# Substitutions in a minibinder against COMM domain-containing protein 9

The target is bovine COMM domain-containing protein 9.

Target sequence: AALTAENFAALQSLLKASSKDVVRQLCQESFSSSALGSKNLLDVTCSSLSVTQEEAEQLLQALHRLTRLAVFRDLSSAEAILALFPENFHQNLKNLLTKIILEHVSAWRAEAQVNQISLPRLVDLDWRVDIKTSSDSISRMAVPTCLLQMKIQEDPSLCGDRPSVSDVTVELSKETLDTMLDGLGRIRDQLSAVASK

Starting binder: PSALELMDEIVEEAIEFLEDAREAMENRDFTATGKMSMSRLDDPRLGKVREGLTGLFLFPKFAPVYLAYLEDAVEYLANQ

Predicted starting complex, target first:
Amino acid sequence: AALTAENFAALQSLLKASSKDVVRQLCQESFSSSALGSKNLLDVTCSSLSVTQEEAEQLLQALHRLTRLAVFRDLSSAEAILALFPENFHQNLKNLLTKIILEHVSAWRAEAQVNQISLPRLVDLDWRVDIKTSSDSISRMAVPTCLLQMKIQEDPSLCGDRPSVSDVTVELSKETLDTMLDGLGRIRDQLSAVASK
Amino acid sequence: PSALELMDEIVEEAIEFLEDAREAMENRDFTATGKMSMSRLDDPRLGKVREGLTGLFLFPKFAPVYLAYLEDAVEYLANQ
């Protein structure tokens, strides 16, 4: 999917960078599969650009999407990368980002292919419903929440022995479930449309 | 089955898995549970699907990013 208007708006925070090297570093660090969950990267982004955490998260999501899309579409020319941006995008920033992507897309493609940046292997999922309680929020004392339990397997090449399996639990609010289901519904519709052709 | 057929089946299973969770939450059914295996994503043709679904479940705060990856995966598989 193409980048959204919100993604392009978030990229403009890069204009606050003190140097082109800051922009280059953020692009490189945002490519990793684990970048979006990295508190260190978030903190560095906030301090480097003097932006809020929300602004930094939006920027990192946009940079992650942009760099990953360039690899996914196998873009290898300035013209192809420039075409990702809307006509009214900041010209100097667009040119800088295009140059940075050109410099790194081959290395990023190779990195993605050899699993060096792969997310952990997700093996099994289960959910259960629990109650979210708080003494500070009496009106919300009995709010249901979904606990998603996941079994993940680390890459054997990183362990040195046999791969370990660990448990991770995340909380899914109704709002988050609705977002996930709406998106998966669109993907199901897309799959149906492709199959009918 | 083709890679697109496998993706379609897995996406439908994920939808059912999450719909059941949402229904259990709405009904306050604390005894309900659901399970889903990701083993079919070991198919090497489904690497992009695996990345999208893994990210979606592991990092739900960033669901729009991983949903976009799944949309890209449909396009990729359709052009194979």
């Amino acid at each position: 999917a193409a980048l959204t208007a919100e993604n392009f708006a978030a990229l403009q925070s890069l204009l606050k960078a003190s140097s082109k090297d800051v922009v280059r570093q953020l692009c490189q660090e945002s490519f990793s599969s684990s970048a979006l969950g990295s508190k260190n990267l978030l903190d560095v982004t906030c301090s480097s650009l003097s932006v809020t955490q929300e602004e930094a998260e939006q920027l990192l999501q946009a940079l992650h999407r942009l760099t990953r899309l360039a690899v996914f579409r196998d873009l290898s020319s300035a013209e192809a990368i420039l075409a990702l941006f809307p006509e009214n995008f900041h010209q100097n920033l667009k040119n800088l980002l295009t140059k940075i992507i050109l410099e790194h897309v081959s290395a990023w493609r190779a990195e993605a292919q050899v699993n060096q940046i792969s997310l952990p292997r997700l093996v099994d999922l289960d959910w259960r419903v629990d109650i979210k309680t708080s003494s500070d929020s009496i009106s919300r004392m009995a709010v249901p929440t979904c606990l998603l339990q996941m079994k993940i397997q680390e890459d054997p090449s990183l362990c040195g022995d046999r791969p370990s399996v660990s448990d991770v639990t995340v909380e899914l609010s109704k709002e988050t479930l609705d977002t996930m289901l709406d998106g998966l519904g669109r993907i199901r519709d897309q799959l149906s449309a492709v199959a009918s052709k | 089955p083709s890679a697109l057929e496998l993706m379609d089946e897995i996406v439908e299973e994920a939808i059912e898995f999450l719909e059941d969770a949402r229904e259990a939450m709405e009904n306050r059914d604390f005894t309900a549970t659901g399970k889903m295996s990701m083993s079919r994503l070991d198919d090497p043709r489904l690497g992009k699907v695996r990345e999208g679904l893994t990210g979606l479940f592991l990092f739900p705060k960033f669901a729009p990013v991983y949903l976009a990856y799944l949309e890209d995966a449909v396009e990729y598989l359709a052009n194979q």

All structures and outcomes here are a model's predictions, plausible but untested by experiment.

## Round 1

Q: What does V65L, in the binder's third helix, do?

A: Predicted binding is unchanged, so valine stays. The longer leucine trades the target's Leu36 and Gln61 for His64 and Arg65, apparently an even exchange.

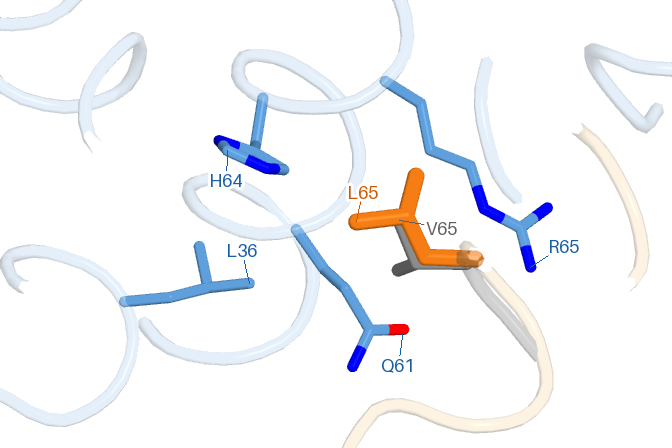
V65L near target Leu36, Gln61, His64 and Arg65, with the old side chain gray, the new one orange and target residues blue. Dashes in these pictures mark polar contacts in a single prediction; the text follows the consensus of the predictions, so the two can differ.

## Round 2

Q: How does A68S, adding a hydroxyl to the same helix, fare?

A: It scores level with the starting design and is dropped. Serine keeps alanine's contact with target Arg65 and adds a hydrogen bond, which may only repay the cost of shedding water.

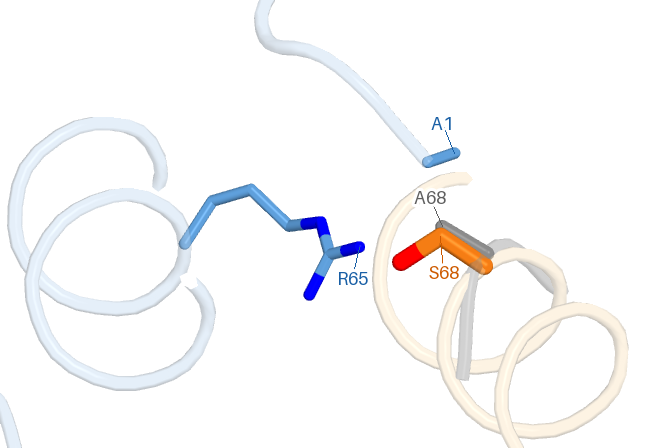
A68S with target Ala1 and Arg65.

## Round 3

Q: What follows from M7F and D20E together in the first helix?

A: The model sees no real difference, and neither is kept. Phe7 reaches target Ile187 as well as Leu191, but binder Val11 loses Ile187. Glu20 only grazes target Trp127, where aspartate rested. Gains and losses may cancel.

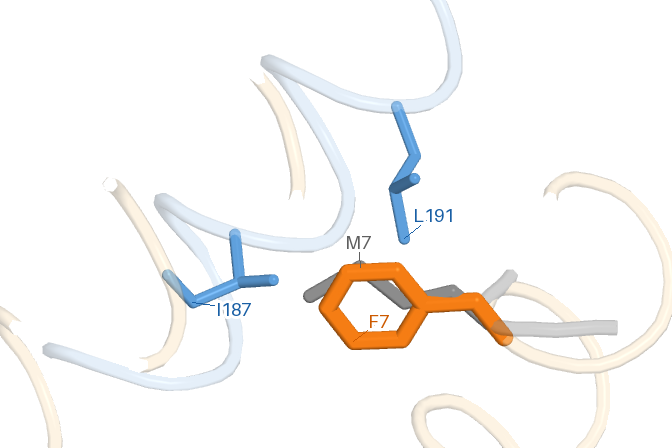
M7F with target Ile187 and Leu191.

## Round 4

Q: What happens when K48L removes a charge from the second helix?

A: The design is expected to be a stronger binder and becomes the current lead. Lysine lies against target Phe72, whereas leucine hardly reaches it, so contacts do not explain the gain. Removing a positive charge near an arginine-rich target surface may help.

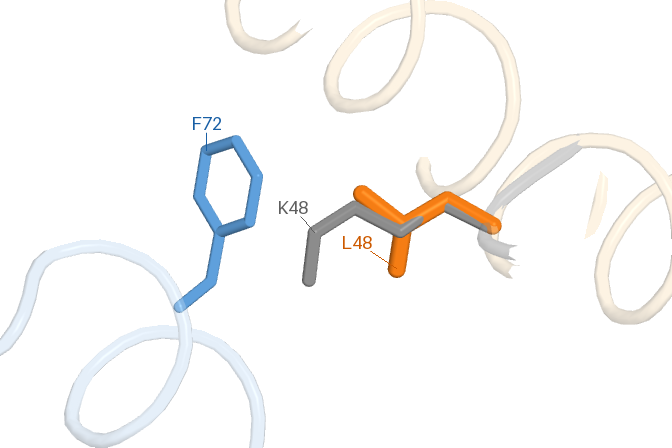
K48L with target Phe72.

## Round 5

Q: How does Y69E, in the third helix, compare?

A: It scores slightly above the current lead and is carried forward. Glutamate preserves tyrosine's hydrogen bond to target His64 while giving up contact with Arg68. A less bulky side chain may sit more comfortably here.

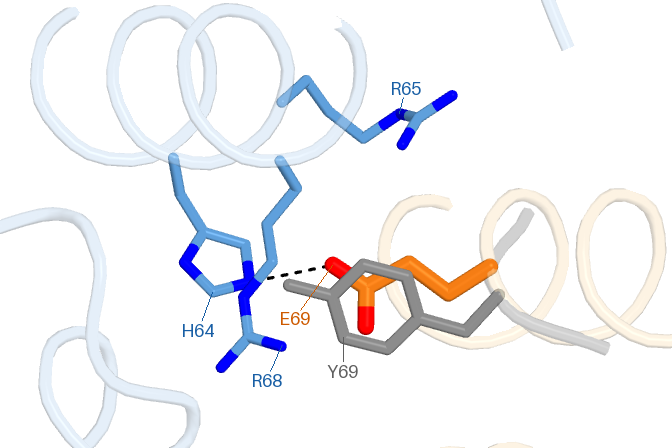
Y69E with target His64, Arg65 and Arg68.

## Round 6

Q: What about E71V, two residues along?

A: Predicted binding holds steady, and glutamate stays. Valine forfeits the salt bridge to target Arg186 but still touches Ile187 and also meets Ala1, suggesting that this bridge is dispensable.

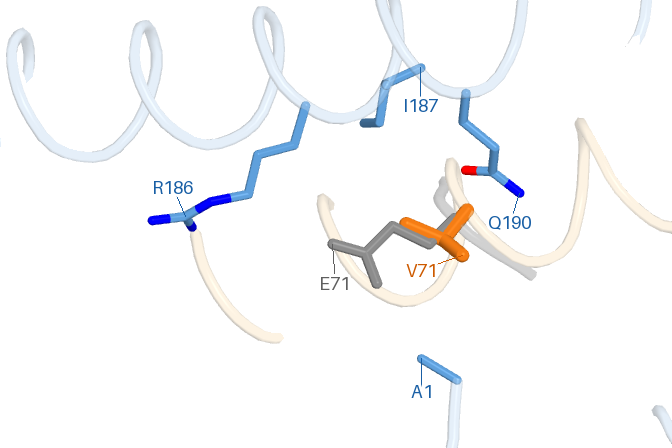
E71V with target Ala1, Arg186, Ile187 and Gln190.

## Round 7

Q: What does M38W do in the loop after the binder's strand?

A: It is predicted to destabilize the complex and is discarded. Methionine nestles among target Leu122, Val123 and Leu125, with a backbone hydrogen bond to Val123. Tryptophan adds contact with Asp124 but loses that bond, perhaps because its rigid ring displaces the backbone.

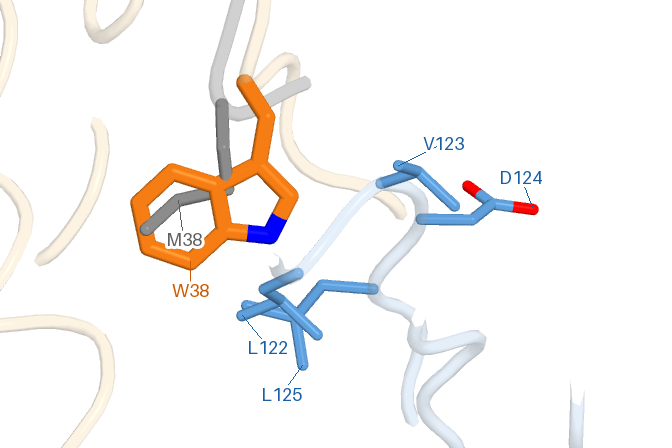
M38W with target Leu122, Val123, Asp124 and Leu125.

## Round 8

Q: How does the third helix respond to E69T?

A: The variant scores alongside the current lead, which keeps Glu69. Threonine loses the hydrogen bond to target His64 and makes no lasting contact, so that bond seems to contribute little.

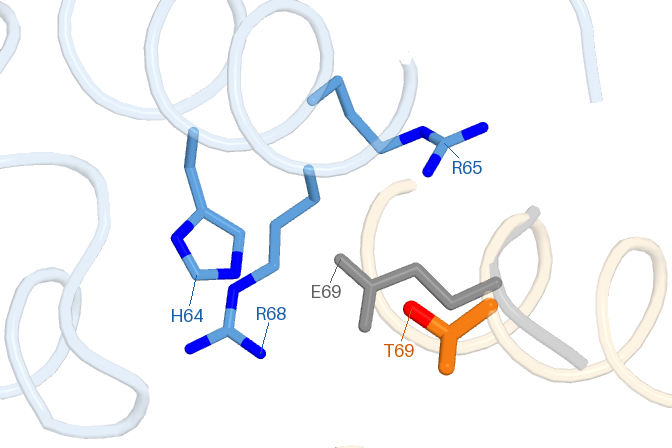
E69T with target His64, Arg65 and Arg68.

## Round 9

Q: What comes of A21V in the first helix?

A: By the model, binding is about as likely as before, and alanine remains. Both side chains touch target Trp127, and valine also reaches Cys146 and Leu177. However, binder Phe17 loses its backbone hydrogen bond to Trp127, possibly offsetting the extra packing.

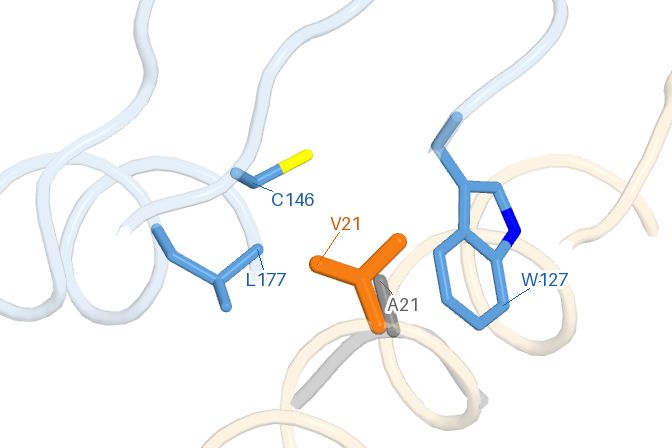
A21V with target Trp127, Cys146 and Leu177.

## Round 10

Q: What if R28M, in a loop, accompanies G34E, in the strand?

A: Predicted binding is unchanged, and both are dropped. Met28 lacks arginine's hydrogen bond to the backbone of target Ala142 and only brushes Pro144. Glu34 retains backbone pairing with target Trp127 and now leans on that residue too. Their separate effects are unknown.

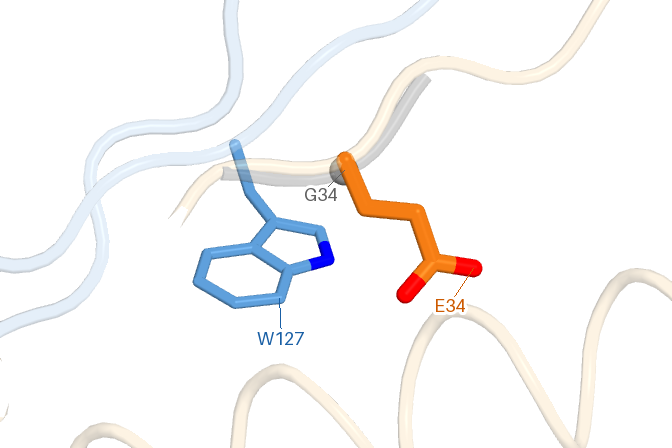
G34E with target Trp127.

## Round 11

Q: How does T33W, just before the strand, turn out?

A: The design is less likely to bind, by the model, so threonine stays. Threonine skims target Trp127 and Arg128, and tryptophan skims only Trp127. Farther away, binder Asp72 loses its salt bridge to target Arg65, hinting that the ring shifts the binder without finding a pocket.

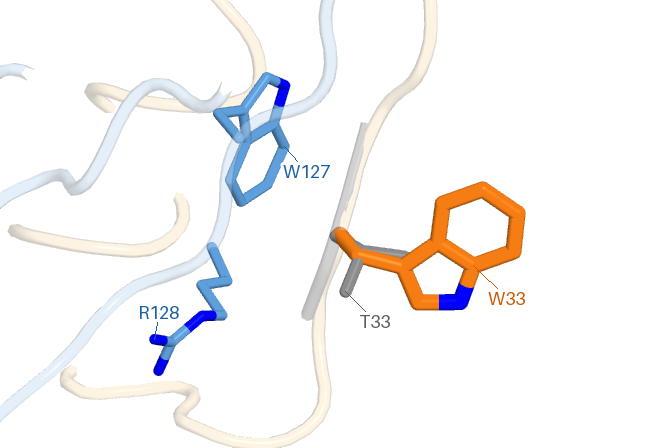
T33W with target Trp127 and Arg128.

## Round 12

Q: What is the effect of F57W in the second helix?

A: It scores about the same, and phenylalanine is retained. Both rings contact target Leu122, Leu125 and Leu148, but tryptophan loses Met180. This hydrophobic patch appears to gain nothing from a larger ring.

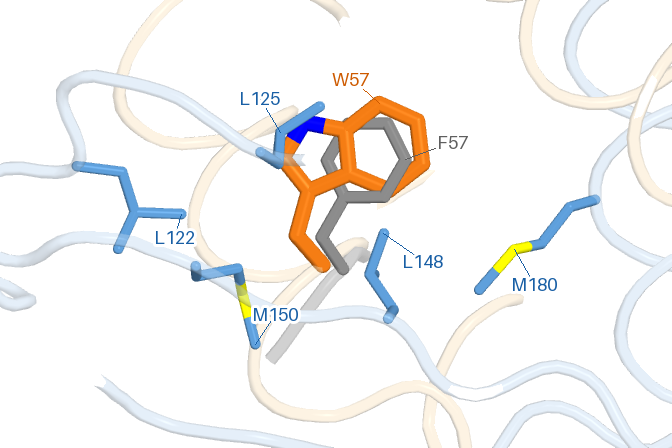
F57W with target Leu122, Leu125, Leu148, Met150 and Met180.

## Round 13

Q: What do S39F, in a loop, and E51W, in the second helix, do together?

A: Expected binding strength hardly moves, so neither is adopted. Phe39 meets target Arg121 and Val123, where serine only grazed Val123. Trp51 exchanges a salt bridge to target Arg68 and a hydrogen bond to Ser33 for contacts with Ser33, Asn115, Gln116 and Leu119. Touching more of the target need not improve the prediction.

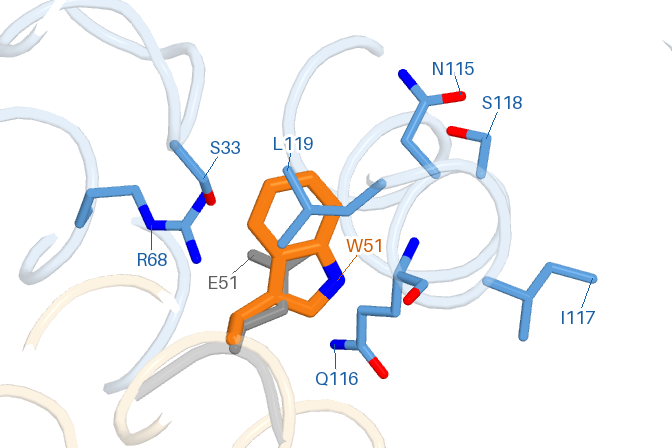
E51W with target Ser33, Arg68, Asn115, Gln116 and Leu119.

## Round 14

Q: What about D8K, in the first helix, with F59Y, in the loop after the second?

A: Predicted binding is improved, and both join the current lead. Where aspartate scarcely reached target Leu191, Lys8 lies along Leu191 and Ser192 and hydrogen-bonds to the serine. Tyr59 keeps target Gly37 and trades Leu119 for Ser34. Lysine's reach or tyrosine's polarity could be responsible, but neither is tested alone.

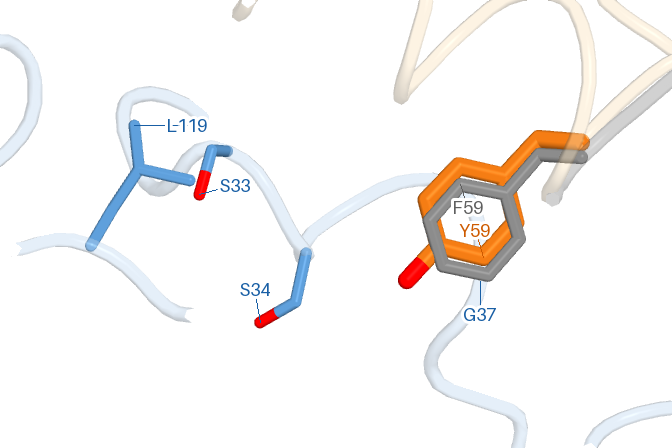
F59Y with target Ser33, Ser34, Gly37 and Leu119.

## Round 15

Q: What does A32G do in the loop before the strand?

A: It scores on a par with the current lead, and alanine stays. Glycine lacks the methyl group that rested on target Trp127 and only skirts that stretch, so the contact appears minor.

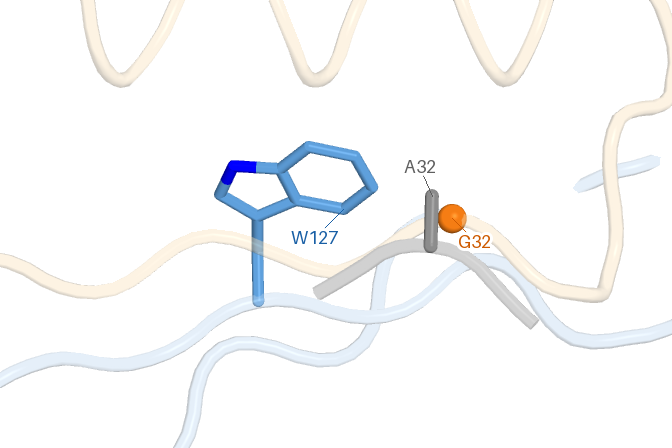
A32G with target Trp127.

## Round 16

Q: How do G34M, in the strand, and E75Y, in the third helix, fare?

A: A weaker binder is expected, and both are rejected. Met34 keeps the backbone bond to target Trp127 and adds packing, while Tyr75 touches target Phe72 as glutamate did. Binder Asp20 loses Trp127, but that also happens in round 10 without penalty. The contacts give no clear cause, and neither substitution can be singled out.

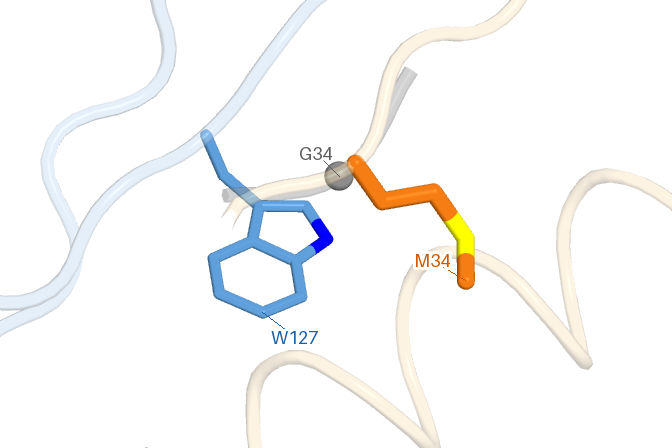
G34M with target Trp127.

## Round 17

Q: What happens when E69Y restores the third helix's original residue?

A: Predicted binding is reduced, so Glu69 stays. Glutamate hydrogen-bonds only to target His64, whereas tyrosine bonds to and presses against both His64 and Arg68. Since threonine does as well as glutamate without steady contacts, the ring's bulk plausibly costs more than its contacts return.

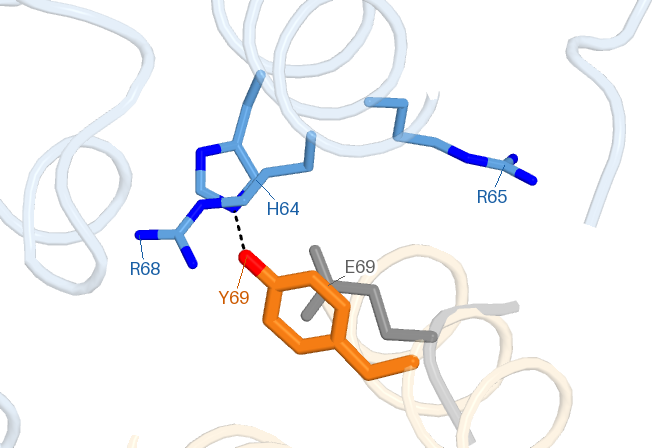
E69Y with target His64, Arg65 and Arg68.

## What the target wants

The best design is the lead from round 14, carrying D8K, K48L, F59Y and Y69E. It scores far above the start, and its interface is confidently predicted.

Final binder: PSALELMKEIVEEAIEFLEDAREAMENRDFTATGKMSMSRLDDPRLGLVREGLTGLFLYPKFAPVYLAELEDAVEYLANQ

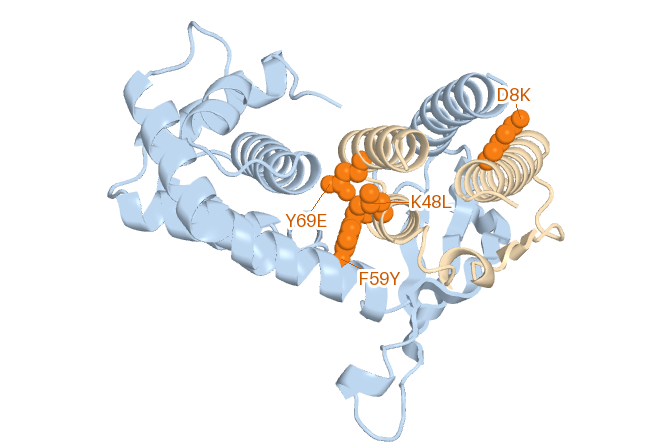
The final complex, with the target pale blue, the binder pale orange and the substituted side chains as orange spheres.

The predictions favor keeping a broad hydrophobic interface. Binder Val11, Ile15, Leu18, Leu56, Leu67 and Leu70 cover the target helix between Leu177 and Leu191, while binder Phe17 and Phe57 meet target Leu125 and Leu148. Binder Gly34, Met36 and Met38 pair through their backbones with target Trp127, Leu125 and Val123. Salt bridges join binder Arg22, Asp42, Glu51 and Asp72 to target Asp178, Arg121, Arg68 and Arg65, respectively. Most of these positions are never varied, so their importance is inferred from the structure.

Among the binder positions tested, the model prefers leucine to lysine at 48, a modest polar side chain such as glutamate or threonine at 69, and lysine at 8 together with tyrosine at 59. It disfavors tryptophan at 33 or 38, tyrosine at 69, and Met34 combined with Tyr75. Enlarging side chains that already fit, as at 21, 57 and 65, brings no predicted benefit.